Engineer: The surface this nanobody covers is a patch of helices and loops on a PF06114 domain protein from Selenomonadaceae. Numbering runs sequentially along each chain.

The target is: MDIREIVSTLVAKYNTRNPFEIAEYRNIEIIHNELKSVLGYYTKYHRVQSIILNSDLPEHLESFVCAHELGHAICHPDINVQWLCEGTFYSKGKFERQANIFAVELLLPDDLLRVYPECTVYQLARSAGVPEEFVELKSV

The starting binder, our first template, is: QLQLVESGGGLVQAGGSMRLSCAASGSISFYEMGWHRQAPGKQRELVAAIIYDLTKYDDSVKGRFTISRDNTKNTVYLQMNSLKVEDTAVYYCARGALSENAKTYWGQGTQVTVSS

In silico complex, binder last:
């Protein structure tokens, strides 16, 4: 599965990198709920796809968590998954890694790195809301 | 279909200030927004761009122009200070594409004329 190409195709089709707009165009509901220790999760129930975001999410993380759950909705729609506890973005196997790659490629495209050469990749990630532990996913 | 509408242009004396606004019909939060200008007989050139909280400027306007955005109003601004006759151009708002597969949207432009 080529995640970078999936992201490129979505951006071209919908002409947006906004994960909330992509979810809307794909008829994926976004719901803000109180969650205990998870930042968000994706679920598919009776053919309705939903992204549930923790209502207590720090504002600077909302875009990344939404993009991560959108990665599940797009790349593995029949898998129900959830994030680990607050402030931790651990990948648990292939599907979590794929969703993290999806979010990074959506929010931190290679063209951004080229157009802002005066910025470090970490400054760009911070501005885009991408946690620094996932910056290495841009290894190419 | 996204629409971009520029306003705030006009005539100003050299050394003066002017603020351009660009209202977008859709969200700008995740996009590179920019101001370009085209002087008579010249190619359209980037003046300033902003994505997230990152900005960049053409060398000719650094320290004089400031790009900013208000995502809640879907509006981008260009504050132009210490204007020079050389800044005379049509100024265009753009929503830039960060990939070859994405489309750039352009406004209709607003004239800025700086008189000596």
């Amino acid at each position: 599965m080529d995640i970078r190409e999936i992201v490129s195709t979505l951006v071209a089709k919908y002409n947006t990198r906004n994960p909330f707009e992509i979810a809307e165009y794909r008829n994926i509901e976004i719901i803000h709920n109180e969650l205990k220790s998870v930042l968000g999760y994706y679920t598919k129930y009776h053919r309705v796809q939903s992204i549930i975001l923790n209502s207590d999410l720090p504002e600077h993380l909302e875009s990344f968590v939404c993009a991560h759950e959108l990665g599940h909705a797009i790349c593995h729609p029949d898998i129900n998954v959830q994030w680990l506890c607050e402030g931790t973005f651990y990948s648990k196997g292939k599907f979590e890694r794929q969703a993290n790659i999806f979010a990074v490629e959506l929010l931190l495209p290679d063209d951004l790195l080229r157009v802002y050469p005066e910025c470090t990749v970490y400054q760009l990630a911070r501005s885009a809301g991408v946690p620094e532990e996932f910056v290495e996913l841009k290894s190419v | 279909q996204l629409q971009l509408v520029e306003s705030g242009g006009g005539l100003v004396q050299a050394g003066g200030s002017m603020r351009l606004s660009c209202a977008a019909s859709g969200s700008i939060s995740f996009y590179e927004m920019g101001w370009h200008r085209q002087a008579p007989g010249k190619q359209r050139e980037l003046v300033a761009a902003i994505i997230y909280d990152l900005t960049k400027y053409d060398d000719s306007v650094k320290g004089r122009f400031t790009i900013s955005r208000d995502n809640t109003k879907n509006t981008v601004y260009l504050q132009m200070n210490s204007l020079k006759v050389e800044d005379t151009a049509v100024y265009y708002c753009a929503r830039g594409a960060l990939s070859e597969n994405a489309k750039t949207y352009w406004g209709q432009g607003t004239q800025v004329t700086v008189s000596s």

Should I prioritize p.Ile51Glu? That CDR2 isoleucine rests against target Leu112 and Tyr116.

Analyst: Every structure and outcome here is a prediction, with no measurement behind it. Deprioritize this variant: predicted binding falls sharply, and no reliable pose emerges. A charge probably suits that hydrophobic spot poorly.

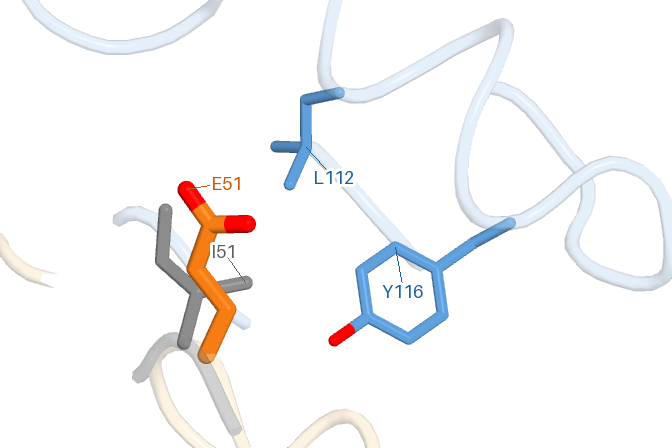
The p.Ile51Glu site, with the old side chain gray, the new one orange, and target Leu112 and Tyr116 blue. Only one of the repeated predictions is pictured each time, with dashes for its possible hydrogen bonds; some don't hold up in repeat predictions, and the text doesn't count them.

Engineer: In CDR2, Lys56 hydrogen-bonds to the backbone of target Val115 and lies against Tyr116. Does p.Lys56Trp weaken or strengthen the grip?

Analyst: It greatly weakens the predicted grip, leaving the binder's placement uncertain. A rigid, bulky ring may be unable to reproduce lysine's reach to that backbone.

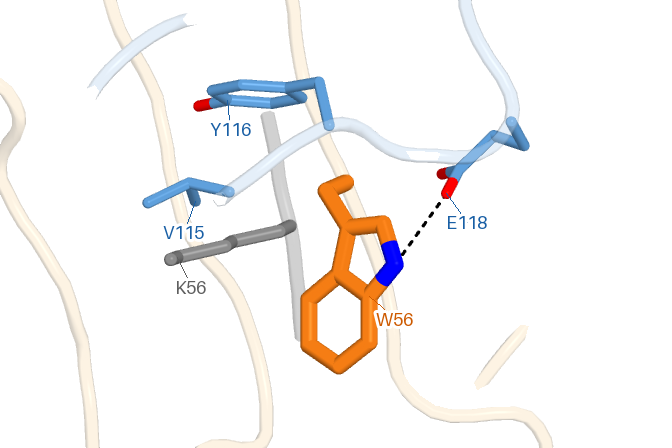
The p.Lys56Trp site with target Val115, Tyr116 and Glu118.

Engineer: Could p.Lys56Gly, removing that same side chain, boost binding?

Analyst: No, it is expected to reduce binding severely, again without a dependable pose. Since large and tiny replacements both suffer, losing lysine's own contacts is the likelier cause.

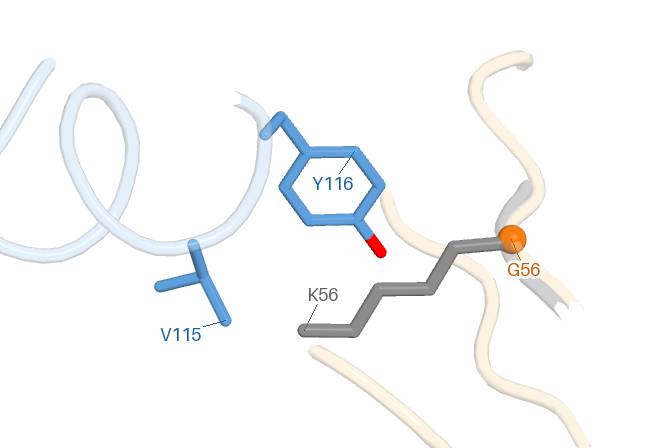
The p.Lys56Gly variant laid onto the template's pose, beside target Val115 and Tyr116.

Engineer: Ser99 in CDR3 makes a backbone hydrogen bond to target Asp111. Which direction does binding move with p.Ser99Gly?

Analyst: Steeply upward in the prediction, so this becomes the template. That bond stays, and the backbones of binder Ala97 and Leu98 gain hydrogen bonds to target Arg17, while binder Tyr105 loses one to target Asn15. The loop seems to settle differently without serine.

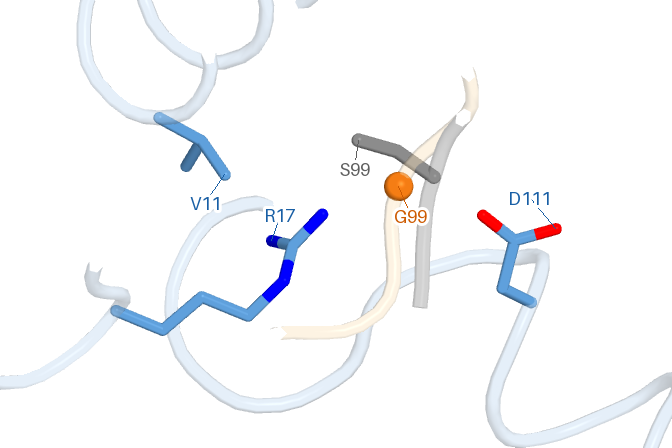
The p.Ser99Gly site with target Val11, Arg17 and Asp111.

Engineer: Tyr31 in CDR1 hydrogen-bonds to target Thr16, Glu21 and the Asn15 backbone, and leans on Thr16. How does p.Tyr31Phe fare against the template?

Analyst: About equally, as modelled, so tyrosine stays. Phenylalanine keeps the Thr16 packing without the hydrogen bonds, suggesting the hydroxyl adds little, perhaps because water can satisfy those partners instead.

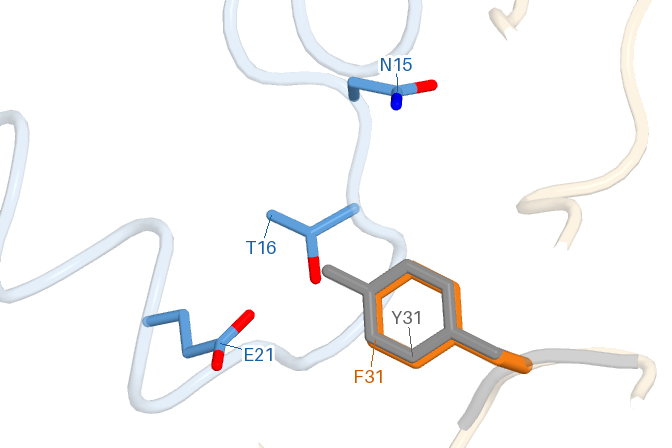
The p.Tyr31Phe site with target Asn15, Thr16 and Glu21.

Engineer: Ala97 in CDR3 has that backbone bond to target Arg17. Is p.Ala97Val bad news for binding?

Analyst: No, good news: predicted binding rises, and valine joins the template. It nestles against target Asn15, Thr16 and Arg17, though the backbone bond is no longer seen, and binder Tyr31 gains packing against target Glu21. The branched side chain probably covers this target loop more fully.

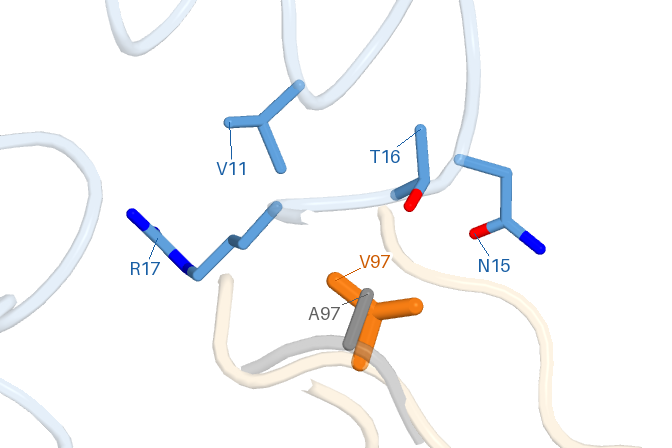
The p.Ala97Val site with target Val11, Asn15, Thr16 and Arg17.

Engineer: Tyr52 in CDR2 hydrogen-bonds to the target's Leu107 backbone and contacts its Leu112, Ser127 and Ala128. Should I prioritize p.Tyr52Phe?

Analyst: No particular reason; computed binding is about unchanged, and the template stands. The ring still meets Ser127 and Ala128 but loses both leucine contacts, and binder Asp53 stops packing against Ser127. This hydroxyl also looks dispensable.

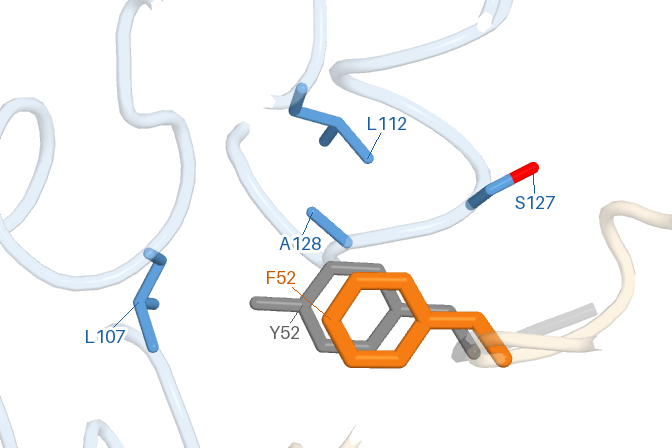
The p.Tyr52Phe site with target Leu107, Leu112, Ser127 and Ala128.

Engineer: Glu32 in CDR1 hydrogen-bonds to target Tyr116. Does p.Glu32Tyr loosen or tighten the grip?

Analyst: It tightens the predicted grip and is carried forward. Tyrosine trades that bond for packing against target Val115, and the backbone of binder Leu54 now bonds to Tyr116. An uncharged side chain plausibly suits this largely nonpolar patch better.

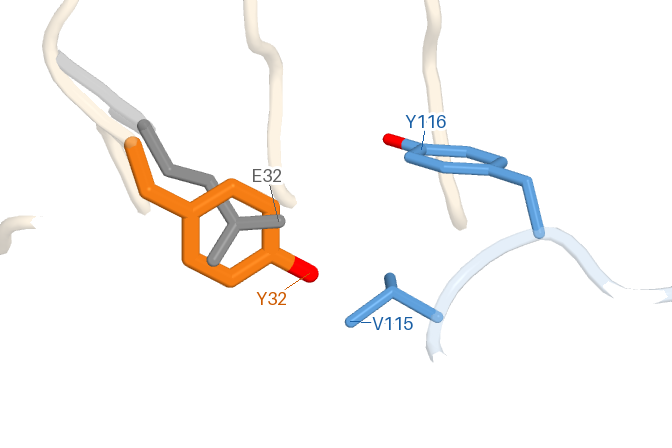
The p.Glu32Tyr site with target Val115 and Tyr116.

Engineer: Back in CDR3, Gly99 holds target Asp111 through its backbone. Could p.Gly99Tyr boost affinity?

Analyst: No, predicted affinity stays level, so glycine remains. Tyrosine keeps the bond and reaches target Val11 and Ala12, but binder Ile51, Leu98 and Lys103 lose contacts with target Leu112, Pro109 and Asn15, respectively. Gains and losses may cancel; glycine's small size is apparently not essential.

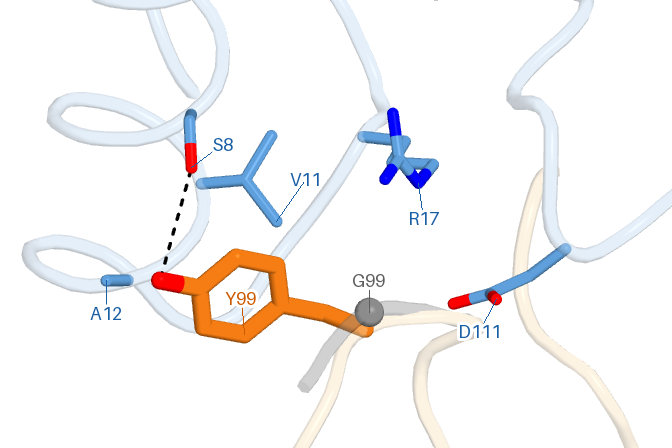
The p.Gly99Tyr site with target Ser8, Val11, Ala12, Arg17 and Asp111.

Engineer: Its CDR3 neighbor Glu100 only grazes target Asp111. Which way does binding move with p.Glu100Gln?

Analyst: Nowhere much; the prediction stays flat, and the template holds. Glutamine settles against target Val11 and Ala12 while binder Leu98 leaves target Pro109, possibly another even trade.

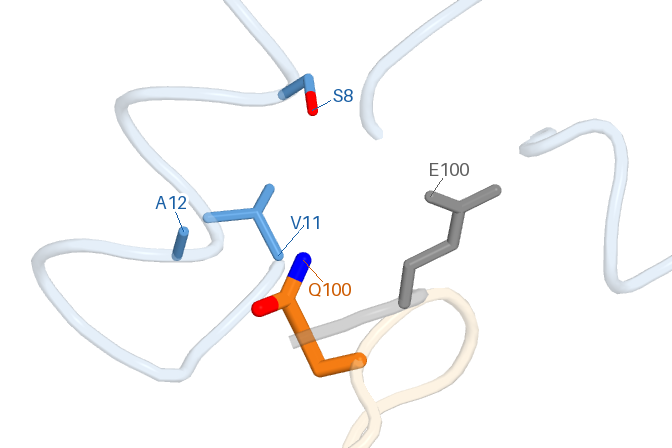
The p.Glu100Gln site with target Ser8, Val11 and Ala12.

Engineer: Lys103 in CDR3 makes a backbone hydrogen bond to target Asn15. How does p.Lys103Gln fare?

Analyst: About equally in predicted binding, so lysine is kept. The bond survives, as a main-chain contact can when the side chain changes. Binder Ile51 loses its packing against target Leu112, at no evident cost.

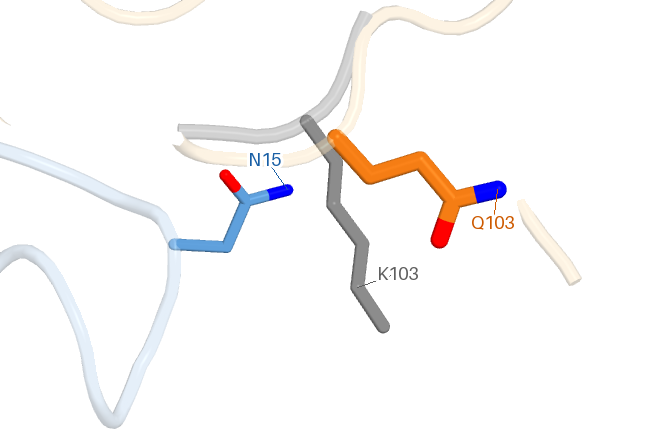
The p.Lys103Gln site with target Asn15.

Engineer: Binder Tyr31 now both packs against and hydrogen-bonds to target Thr16 and Glu21. Is p.Tyr31Leu bad news?

Analyst: Yes, modelled binding suffers, and tyrosine stays. Leucine finds no lasting contact, although binder Arg95 gains a bond to the target's Asn15 backbone. With phenylalanine tolerated, the flat aromatic ring seems to be what matters.

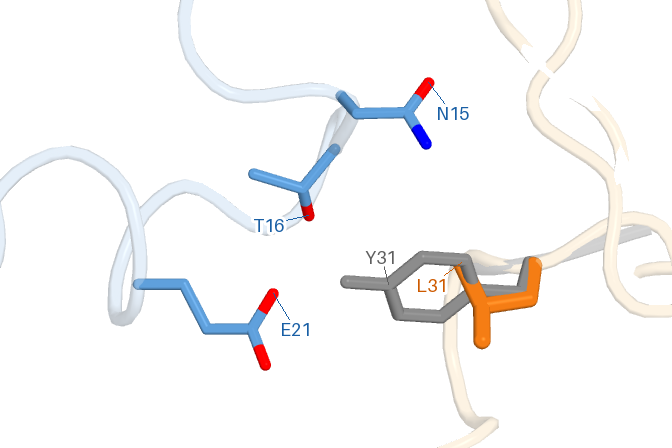
The p.Tyr31Leu site with target Asn15, Thr16 and Glu21.

Engineer: Binder Tyr52 still engages target Leu107, Leu112, Ser127 and Ala128. Does p.Tyr52Pro deserve priority?

Analyst: No, set it aside; predicted binding drops steeply. Proline merely brushes Ser127 and Ala128. Binder Asp53 loses its hydrogen bond to Ser127, and binder Tyr31 and Tyr32 lose packing against target Glu21 and Val115. Removing the aromatic ring while constraining the backbone probably unsettles both loops.

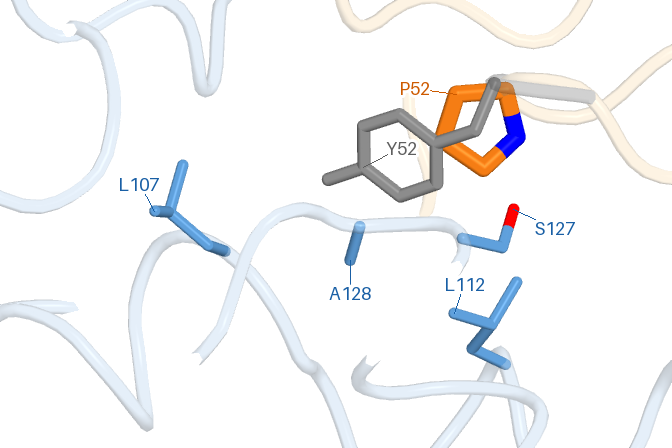
The p.Tyr52Pro site with target Leu107, Leu112, Ser127 and Ala128.

Engineer: Binder Lys56 now lies along target Val115 and Tyr116, still bonded to the Val115 backbone. Does p.Lys56Phe weaken or strengthen the hold?

Analyst: It greatly weakens the computed hold, so lysine remains. Phenylalanine only skims Tyr116 and has no side-chain donor for a backbone carbonyl, which fits a need for lysine's long, amine-tipped chain.

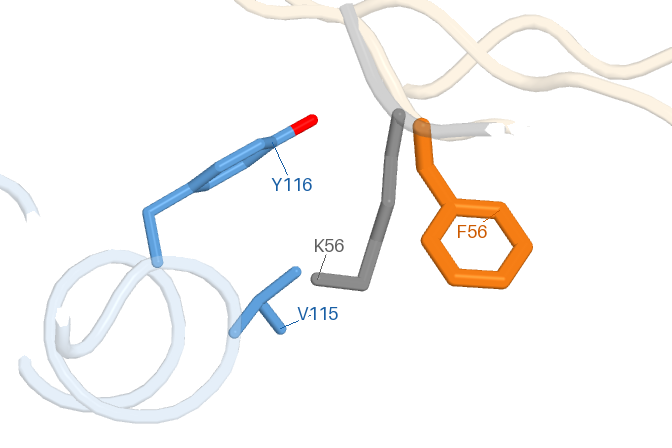
The p.Lys56Phe site with target Val115 and Tyr116.

Engineer: Binder Tyr32 rests on target Val115. Could p.Tyr32Met boost binding?

Analyst: No, binding is expected to stay level, and the template is unchanged. Methionine makes only glancing contact with target Val115 and Tyr116, so the earlier gain here may owe more to removing glutamate than to adding a ring.

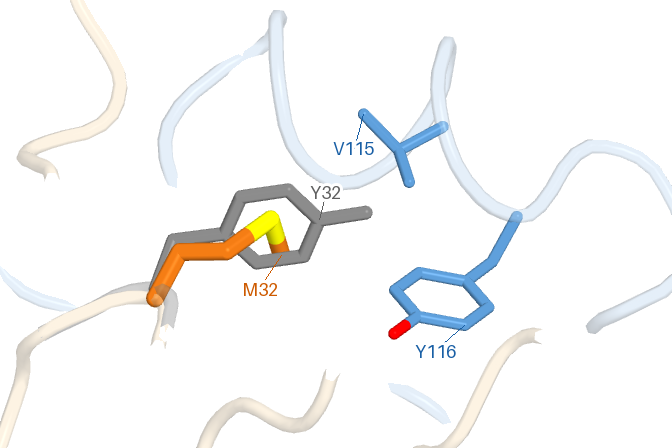
The p.Tyr32Met site with target Val115 and Tyr116.

Engineer: Which design comes out best overall?

Analyst: The one carrying p.Glu32Tyr+p.Ala97Val+p.Ser99Gly, which has a confidently modelled interface and is predicted to bind far better than the start.

Its sequence is: QLQLVESGGGLVQAGGSMRLSCAASGSISFYYMGWHRQAPGKQRELVAAIIYDLTKYDDSVKGRFTISRDNTKNTVYLQMNSLKVEDTAVYYCARGVLGENAKTYWGQGTQVTVSS

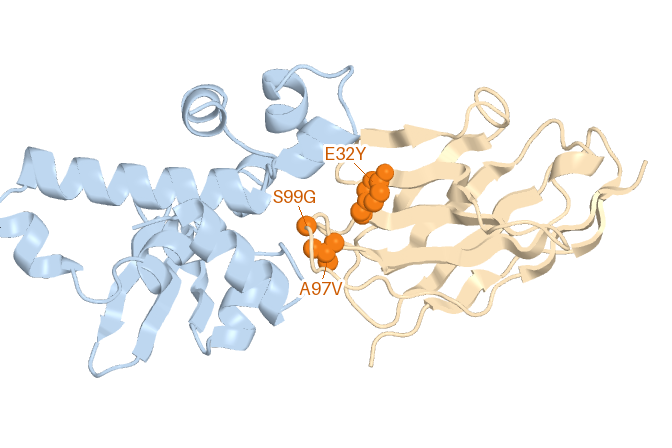
The whole final complex, target pale blue and binder pale orange, with the side chains changed by p.Glu32Tyr+p.Ala97Val+p.Ser99Gly as orange spheres.

Engineer: So what does this target want from a binder?

Analyst: In CDR2, the predictions favor hydrophobic Ile51 against target Leu112 and Tyr116, an aromatic at 52 against target Ser127 and Ala128, and Lys56 reaching the target's Val115 backbone. In CDR1, they favor an aromatic at 31 over target Thr16 and an uncharged residue, tyrosine or methionine, at 32. In CDR3, they favor valine at 97 against target Asn15 and Thr16, and glycine over serine at 99, with tyrosine tolerated there. That loop's backbone bonds to target Asn15, Arg17 and Asp111, and glutamine at binder position 100 or 103 changes little. Binder Phe30, Leu54 and Leu98 also pack broadly, though no variant tests them.

The binder choices the predictions disfavor are glutamate at 32 or 51, leucine at 31, proline at 52, and glycine or a bulky aromatic at 56.